Nanobody design against a DUF4145 domain-containing protein

Target, a DUF4145 domain-containing protein from Pseudomonadota: MSLKPFDSLLEPDPRFADLYVIEQDVARRMTLRDHHAGIVDVGLKGAAPVEVQKAFDRARSIMLYAFFDYDLFVVGEIQAFGAFELALKFRLSGHGGDARGTLRNLVDRARKTGALPPMVEGSMLMADPVEALIALRNGLSHGSAEIHSPGMALKILAACADWIYLLFPSRPE

Starting nanobody, numbered sequentially along the chain: EVQLVESGGGLVQAGESLRLSCAASGSISSLIGMGWYRQPPGKQREGVAAITFGDITDYAESVKGRFAISKANAKNTVYLQMNSLRPEDTAVYYCKVSDGPRVYWGQGTQVTVSS

Here is the predicted structure of the unmutated complex.
Amino acid sequence: MSLKPFDSLLEPDPRFADLYVIEQDVARRMTLRDHHAGIVDVGLKGAAPVEVQKAFDRARSIMLYAFFDYDLFVVGEIQAFGAFELALKFRLSGHGGDARGTLRNLVDRARKTGALPPMVEGSMLMADPVEALIALRNGLSHGSAEIHSPGMALKILAACADWIYLLFPSRPE
Amino acid sequence: EVQLVESGGGLVQAGESLRLSCAASGSISSLIGMGWYRQPPGKQREGVAAITFGDITDYAESVKGRFAISKANAKNTVYLQMNSLRPEDTAVYYCKVSDGPRVYWGQGTQVTVSS
Repeated sequence: MSLKPFDSLLEPDPRFADLYVIEQDVARRMTLRDHHAGIVDVGLKGAAPVEVQKAFDRARSIMLYAFFDYDLFVVGEIQAFGAFELALKFRLSGHGGDARGTLRNLVDRARKTGALPPMVEGSMLMADPVEALIALRNGLSHGSAEIHSPGMALKILAACADWIYLLFPSRPE
Repeated sequence: EVQLVESGGGLVQAGESLRLSCAASGSISSLIGMGWYRQPPGKQREGVAAITFGDITDYAESVKGRFAISKANAKNTVYLQMNSLRPEDTAVYYCKVSDGPRVYWGQGTQVTVSS
């Protein structure tokens, strides 16, 4: 597949033509407005630093424009994991977010400090929620040929949002 | 709240097969990891098999090649196909599901393999 031609840049990706929403028990074609609303629903809650919020919003923006180019969903997923990694850096070092290391190193340190839950003794790695998330991210980084649907991409975005919330929850009332 | 319903356990003879199912219901937003654990009589609970939303799998060495984990994402259901069962596979089998950072356990289903 070549680069999208200029004259079709603003046309929906053809893979969106078969997507529908149910409105008052009637199916209708999904629009950009519907797609936008679905992405708005997957936002950060809690008290993450502004830098983390901006990184997450870049992921949401990429997924929004994936309406025009379906292959951008995986790029948005990669950016969502980047926002989670940045959140770990801020949680481990405070201001500046300057903790260093690979995602694995950051996770291991966060477990030791209690910022992330410890692995349950005897756990299967892929049943541990943190390890499952890392494995998904590593699959993306190693060049998976798998094409992700909007539903799959939004679930990964939501998972990253939930983990960022765990690191930076809302203040108690 | 998430509720887990396990099914498919029972009594079988060595060499036979069983298929376990675990259906997750309730408020699920970011289902990422699913898996099966087992507790043999008088022993600690141990991991058996796990699968991510993206089909990355993990197996205990003792079941590799005999057990197969799969899922139906649209139904929030995870399956464990257990082939070539042995008496040492006798245990209560538990489903574990991760919804983001939240972890849920099923109540367990008994699998008994007679020689």

All structures and binding outcomes here were computed, and none was tested by experiment.

1. The first variant carried I56->M and D58->L in the binder's CDR2, and was predicted to weaken binding relative to the starting design. The changes swapped a branched side chain for a flexible one and removed a negative charge. Neither design could be placed reliably on the target, so no contacts explained the result. The starting design remained the running best.

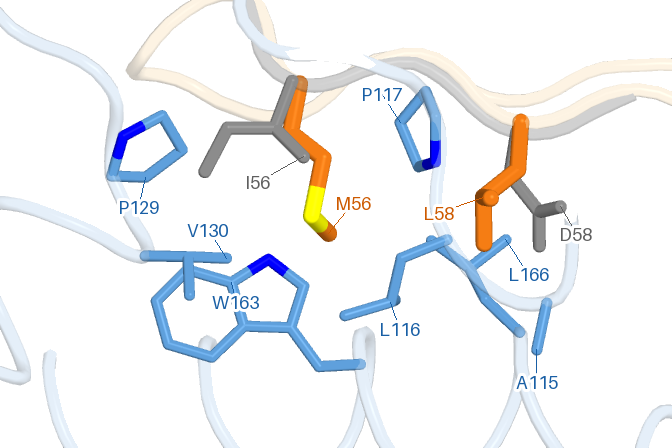
I56->M and D58->L near target P117, P129 and W163, with the old binder overlaid on the new pose, old side chains in gray, new ones in orange and target residues in blue. Here and below, any dashes link polar atoms that lie close in one sampled model; the description keeps to bonds found in a majority of the models.

2. With I32->P in CDR1 and P101->L in CDR3, the nanobody was less likely to bind, by the model. Proline restricts the backbone, so adding it to one loop and taking it from another may have reshaped both. The binding geometry was still uncertain, however, and offered no explanation. Neither change was kept.

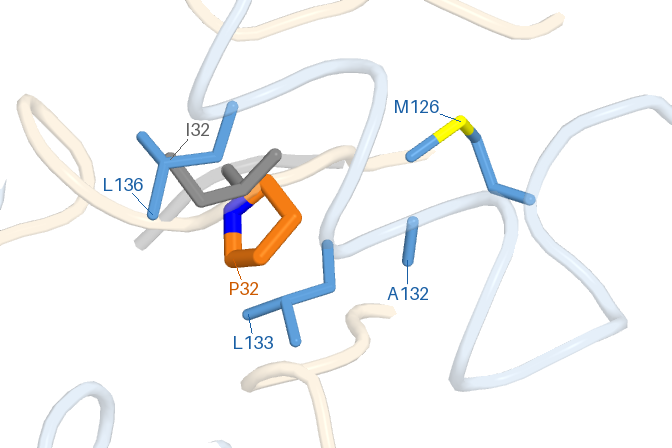
I32->P near target M126, A132, L133 and L136, with the old binder overlaid on the new pose.

3. S30->G in CDR1 and F53->L in CDR2 were predicted to strengthen binding greatly, and this variant became the running best. A well-defined complex now emerged. Binder L53 lay against target L136, M152, K155 and I156, a largely hydrophobic patch on helices, while binder G30 only grazed target K155. Leucine may have fitted this patch better than the larger, flat phenylalanine, and glycine may have let CDR1 bend into place. Their separate effects were not tested.

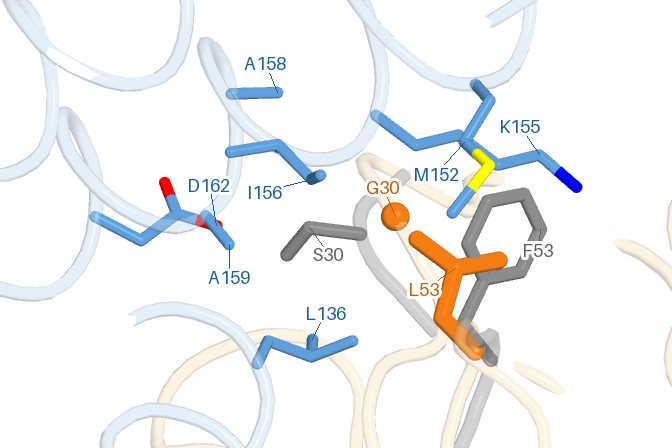
F53->L and S30->G with target L136, M152, K155 and I156.

4. Combining M34->S in CDR1 with A50->E in CDR2 made binding far less likely, by the model. In the running best, binder A50 sat against target M124, M126 and A127, and binder M34 brushed M126. The variant had no dependable placement. A charged glutamate plausibly fitted badly among these nonpolar groups, though serine at 34 could also have loosened the nanobody's own packing. Both changes were dropped.

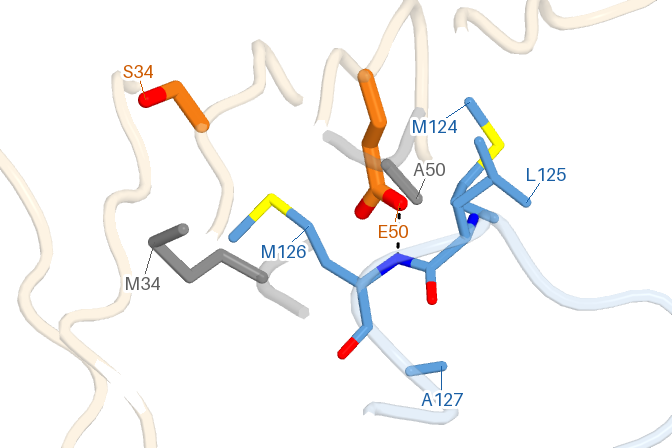
A50->E and M34->S beside target M124, L125, M126 and A127.

5. T52->V in CDR2 and R102->T in CDR3 were predicted to weaken binding sharply and were discarded. Binder T52 had rested on target M126, A132 and L136, and binder R102 had formed a salt bridge with target D162. Afterwards the complex was poorly defined. Threonine at 102 could not supply that positive charge. Valine at 52 kept the shape of threonine but lacked its hydroxyl, so either change could have contributed.

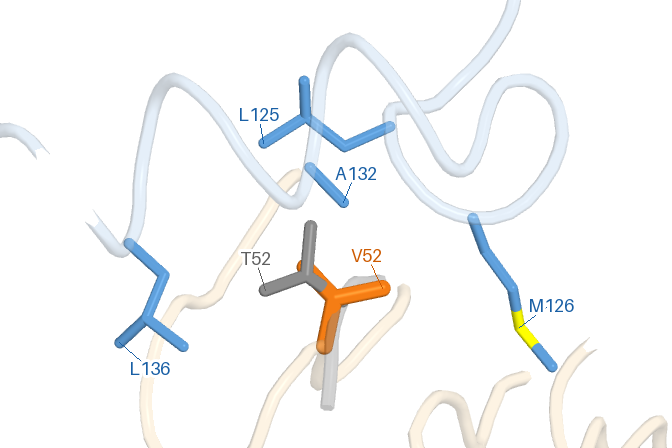
T52->V with target L125, M126, A132 and L136.

6. A variant with G33->A in CDR1 and L53->W and T57->L in CDR2 was much less likely to bind, by the model. Binder W53 still met target K155 but lost leucine's contacts with L136, M152 and I156, which suggested that the indole was too bulky for the patch. Binder positions 33 and 57 kept only their glancing contacts, and binder A50 came away from target M124. New hydrogen bonds from binder D58 and K96 to the backbone of target M126 and A127, respectively, did not make up the difference. The running best stood.

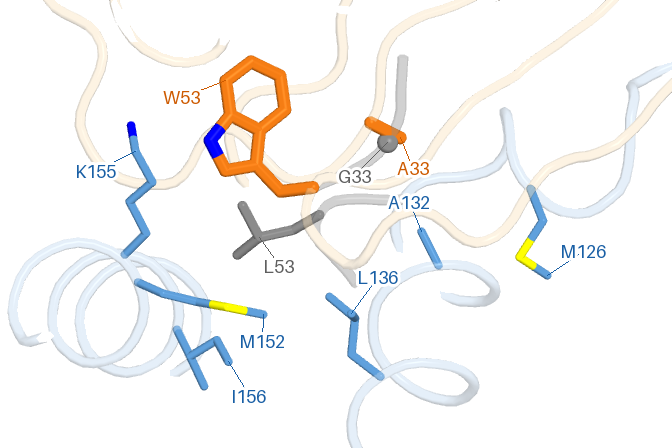
L53->W and G33->A with target M126, A132, L136, M152, K155 and I156.

7. T57->V and D58->R in CDR2, with P101->L in CDR3, weakened predicted binding severely and were not kept. Binder D58 had lain against target M124 and M126 and hydrogen-bonded to the backbone of L125. Binder P101 had sat against target D162 and W163, whereas binder T57 hardly reached the target. The variant could not be positioned with confidence. A longer side chain of opposite charge at 58 may have broken the backbone contact, and losing proline may have loosened CDR3.

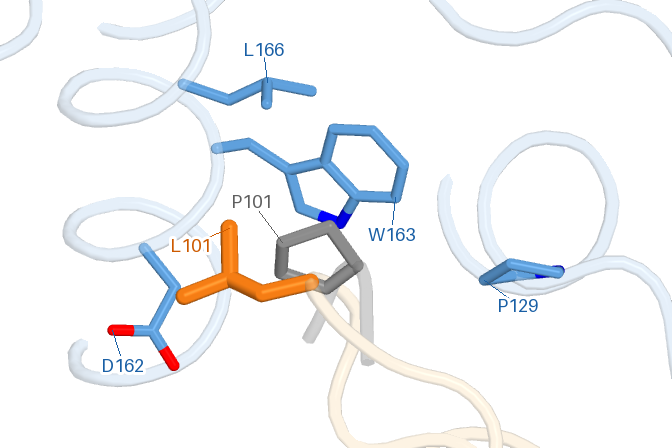
P101->L near target P129, D162, W163 and L166, with the variant overlaid on the earlier design's pose.

8. By the model, M34->F in CDR1 and L53->Q in CDR2 left the nanobody far less likely to bind, and the running best was unchanged. No reliable complex remained. Glutamine put a polar amide where binder L53 had covered target L136, M152 and I156, probably a poor trade on so hydrophobic a surface. Binder M34 had been marginal to the interface, but a ring there might have disturbed the loop's support.

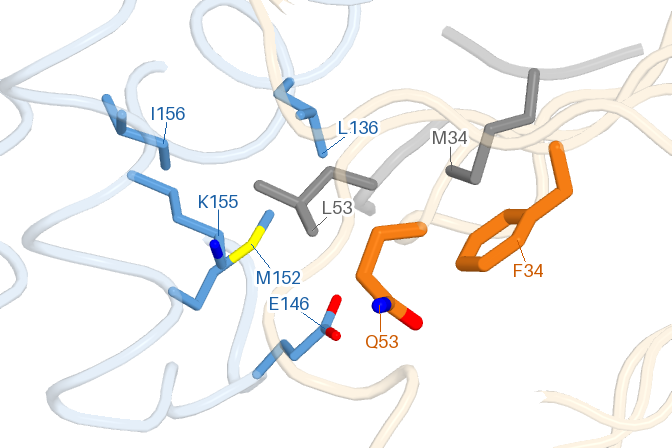
L53->Q and M34->F with target L136, M152, K155 and I156.

9. The CDR2 changes T52->Q and I56->T were predicted to weaken binding greatly and were set aside. Binder T52 and I56 had both pressed against target M126, with T52 also reaching A132 and L136, and I56 reaching A135. The variant's placement was uncertain. Glutamine may have been too long and polar for position 52, while threonine at 56 offered less nonpolar surface to the methionine.

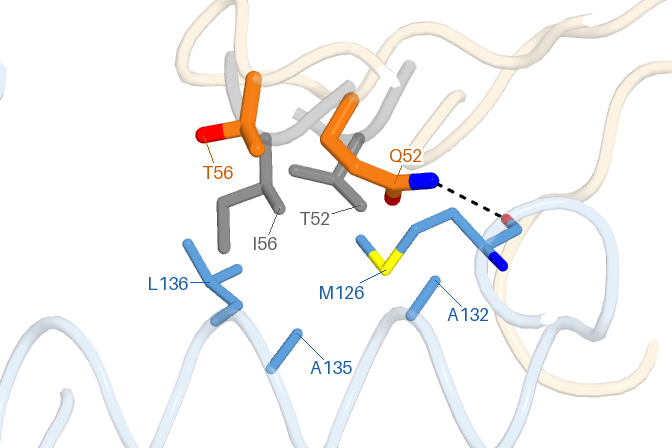
T52->Q and I56->T beside target M126, A132, A135 and L136.

10. T52->D and L53->Y in CDR2, together with S98->K in CDR3, made binding much less likely, by the model. Binder S98 had hydrogen-bonded to the backbone of target A127 and touched P129, while T52 and L53 had shared target L136. The variant found no convincing position. It brought charges to a mostly nonpolar surface and returned an aromatic ring to 53, and any of these could have been responsible. None was carried forward.

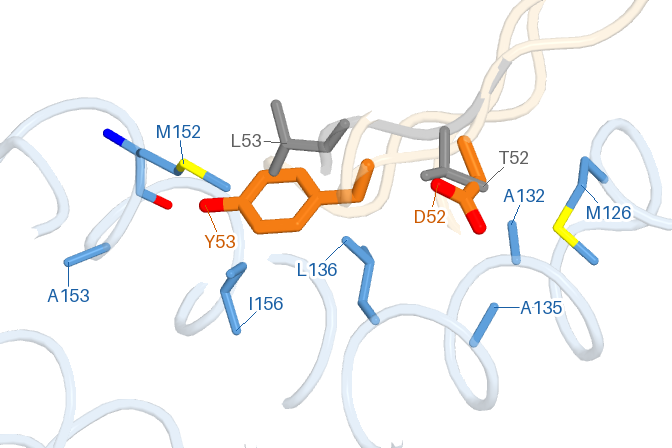
T52->D and L53->Y near target M126, A132, L136, M152 and I156, with the variant overlaid on the earlier design's pose.

11. Pairing T52->D in CDR2 with R102->W in CDR3 weakened predicted binding by a wide margin, leaving variant 3 as the running best. The complex was again ill defined. Aspartate at binder position 52 would have had no compensating charge among target M126, A132 and L136, and tryptophan could not replace arginine's salt bridge to target D162. The likely costs could not be separated.

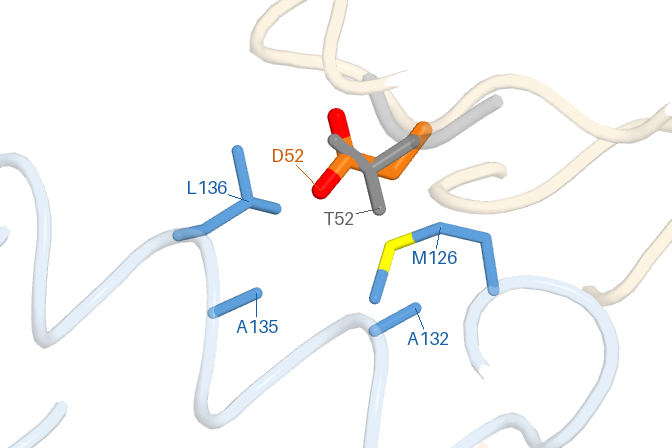
T52->D with target M126, A132, A135 and L136.

12. I28->T in CDR1 and S98->Y in CDR3 made the nanobody far more likely to bind, by the model, and both entered the running best. Binder I28 had made no consistent contact, whereas T28 hydrogen-bonded through its backbone to target K155. Binder Y98 spread over target M126, A127, P129 and A132, and the hydrogen bond from this position moved from the backbone of A127 to that of M126. Binder D58 and K96 gained hydrogen bonds to the backbone of target M126 and A127, while binder Y37 lost its hold on M124 and A127. The ring plausibly filled space that serine had left open, although the CDR1 change may have shared in the gain.

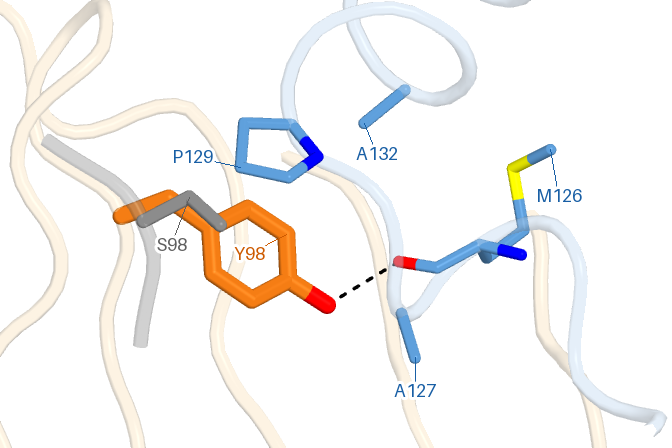
S98->Y with target M126, A127, P129 and A132.

13. The CDR1 changes S29->L and I32->F were predicted to weaken binding and were not kept. Binder L29 settled against target L154 and A158, which serine had only skimmed. Binder F32 retained isoleucine's contacts with target A132, L133 and L136 and extended to I156 and A159. However, binder L53 lost target L136, and binder P101 lost target L166. The larger side chains may have gained their contacts by displacing other parts of the interface.

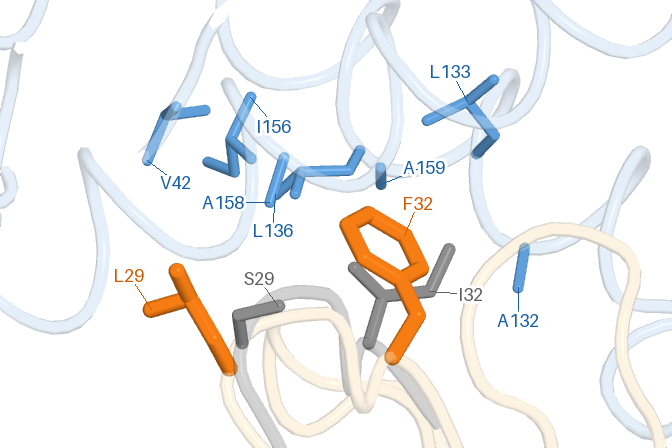
I32->F and S29->L with target A132, L133, L136, I156, A158 and A159.

14. With L53->V in CDR2 and Y98->F and G100->R in CDR3, binding was far less likely, by the model, and variant 12 stayed the running best. No trustworthy placement was found. Binder G100 had lain in light contact with target P129, A159, D162 and W163, where arginine may have lacked room despite the nearby negative charge. Valine also shortened the reach of binder position 53, and phenylalanine removed the hydroxyl that had probably bonded to the backbone of target M126.

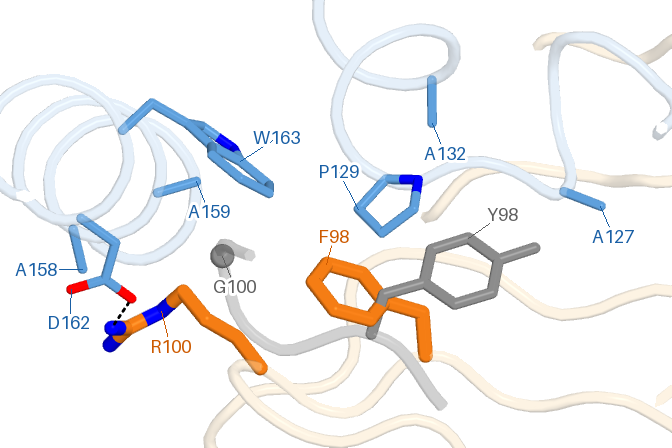
Y98->F and G100->R with target A127, P129, A159, D162 and W163.

15. L31->I and G33->V in CDR1, with D99->Q in CDR3, were predicted to strengthen binding, and all three joined the running best. Binder V33 rested on target P129 and A132, where glycine had made no lasting contact. Binder D99 had held a negative charge near target D162, and the neutral Q99 merely brushed that residue. Binder position 31 kept its faint contact with target K155, and binder I32 gained target A159. Added packing and reduced repulsion may together have outweighed the losses: binder A50 no longer packed against target M126, and binder K96 and Y98 gave up their hydrogen bonds to the target backbone.

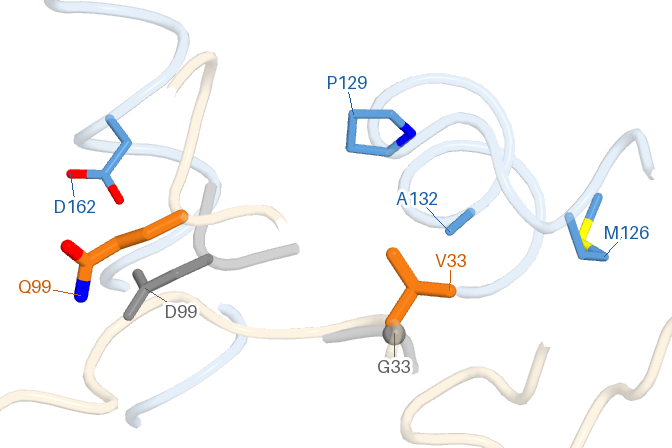
G33->V and D99->Q with target M126, P129, A132 and D162.

16. T28->E in CDR1 and G100->H in CDR3 were predicted to weaken binding greatly and were dropped. Binder T28 had bonded through its backbone to target K155, and binder G100 had lain close to target P129, D162 and W163. The variant's orientation on the target was unresolved. Histidine may have crowded that space or denied the loop a conformation open to glycine, which would fit variant 14, but an effect of the glutamate could not be excluded.

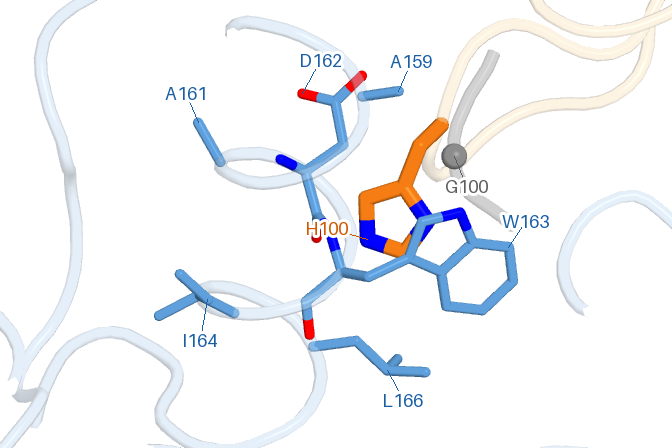
G100->H near target A159, D162, W163 and L166, with the variant overlaid on the earlier design's pose.

Variant 15 was the best design overall. It carried I28->T, S30->G, L31->I, G33->V, F53->L, S98->Y and D99->Q, had a confidently predicted interface, and was far more likely to bind than the starting design, by the model.

Final sequence: EVQLVESGGGLVQAGESLRLSCAASGSTSGIIVMGWYRQPPGKQREGVAAITLGDITDYAESVKGRFAISKANAKNTVYLQMNSLRPEDTAVYYCKVYQGPRVYWGQGTQVTVSS

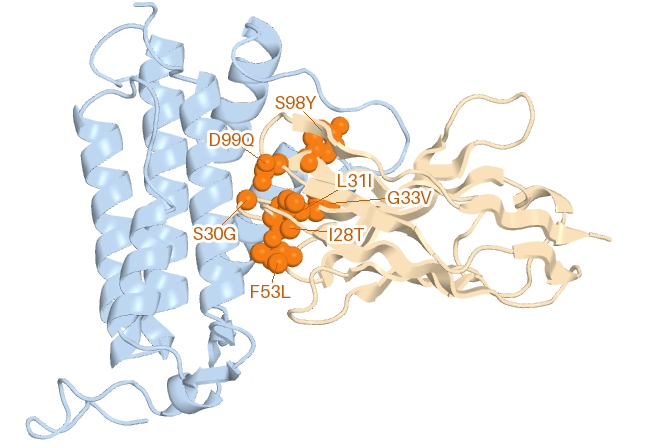
The whole final complex, with the target in pale blue, the binder in pale orange and the side chains that differ from the start as orange spheres.

The predictions favored a binder that covered the target's hydrophobic helical surface with moderately sized aliphatic side chains. Binder L53 sat on target L136, M152, K155 and I156, binder I32 on A132, L133, L136 and A159, and binder V33 on P129 and A132. Around target M126 and A127, the favored binder residues were a small A50, a compact, uncharged T52 and a hydrophobic I56. In CDR3, they were an aromatic Y98 against target P129, glycine at 100, and P101 against target W163 and L166.

The favored polar contacts ran from binder D58 to the backbone of target L125 and M126, and from the binder's T28 backbone and framework N76 to target K155. Near target D162, the best design had a neutral residue at 99 and retained R102.

The predictions went against variants with charges at binder positions 50, 52 or 98, aromatic or polar residues at 53, phenylalanine or proline at 32, large side chains at 100, or replacements for D58, P101 or R102. Because every variant combined changes, these preferences were inferences about individual positions. Extra contacts alone did not ensure better predicted binding, and variants that gained them while loosening the packing at binder position 53 fared worse.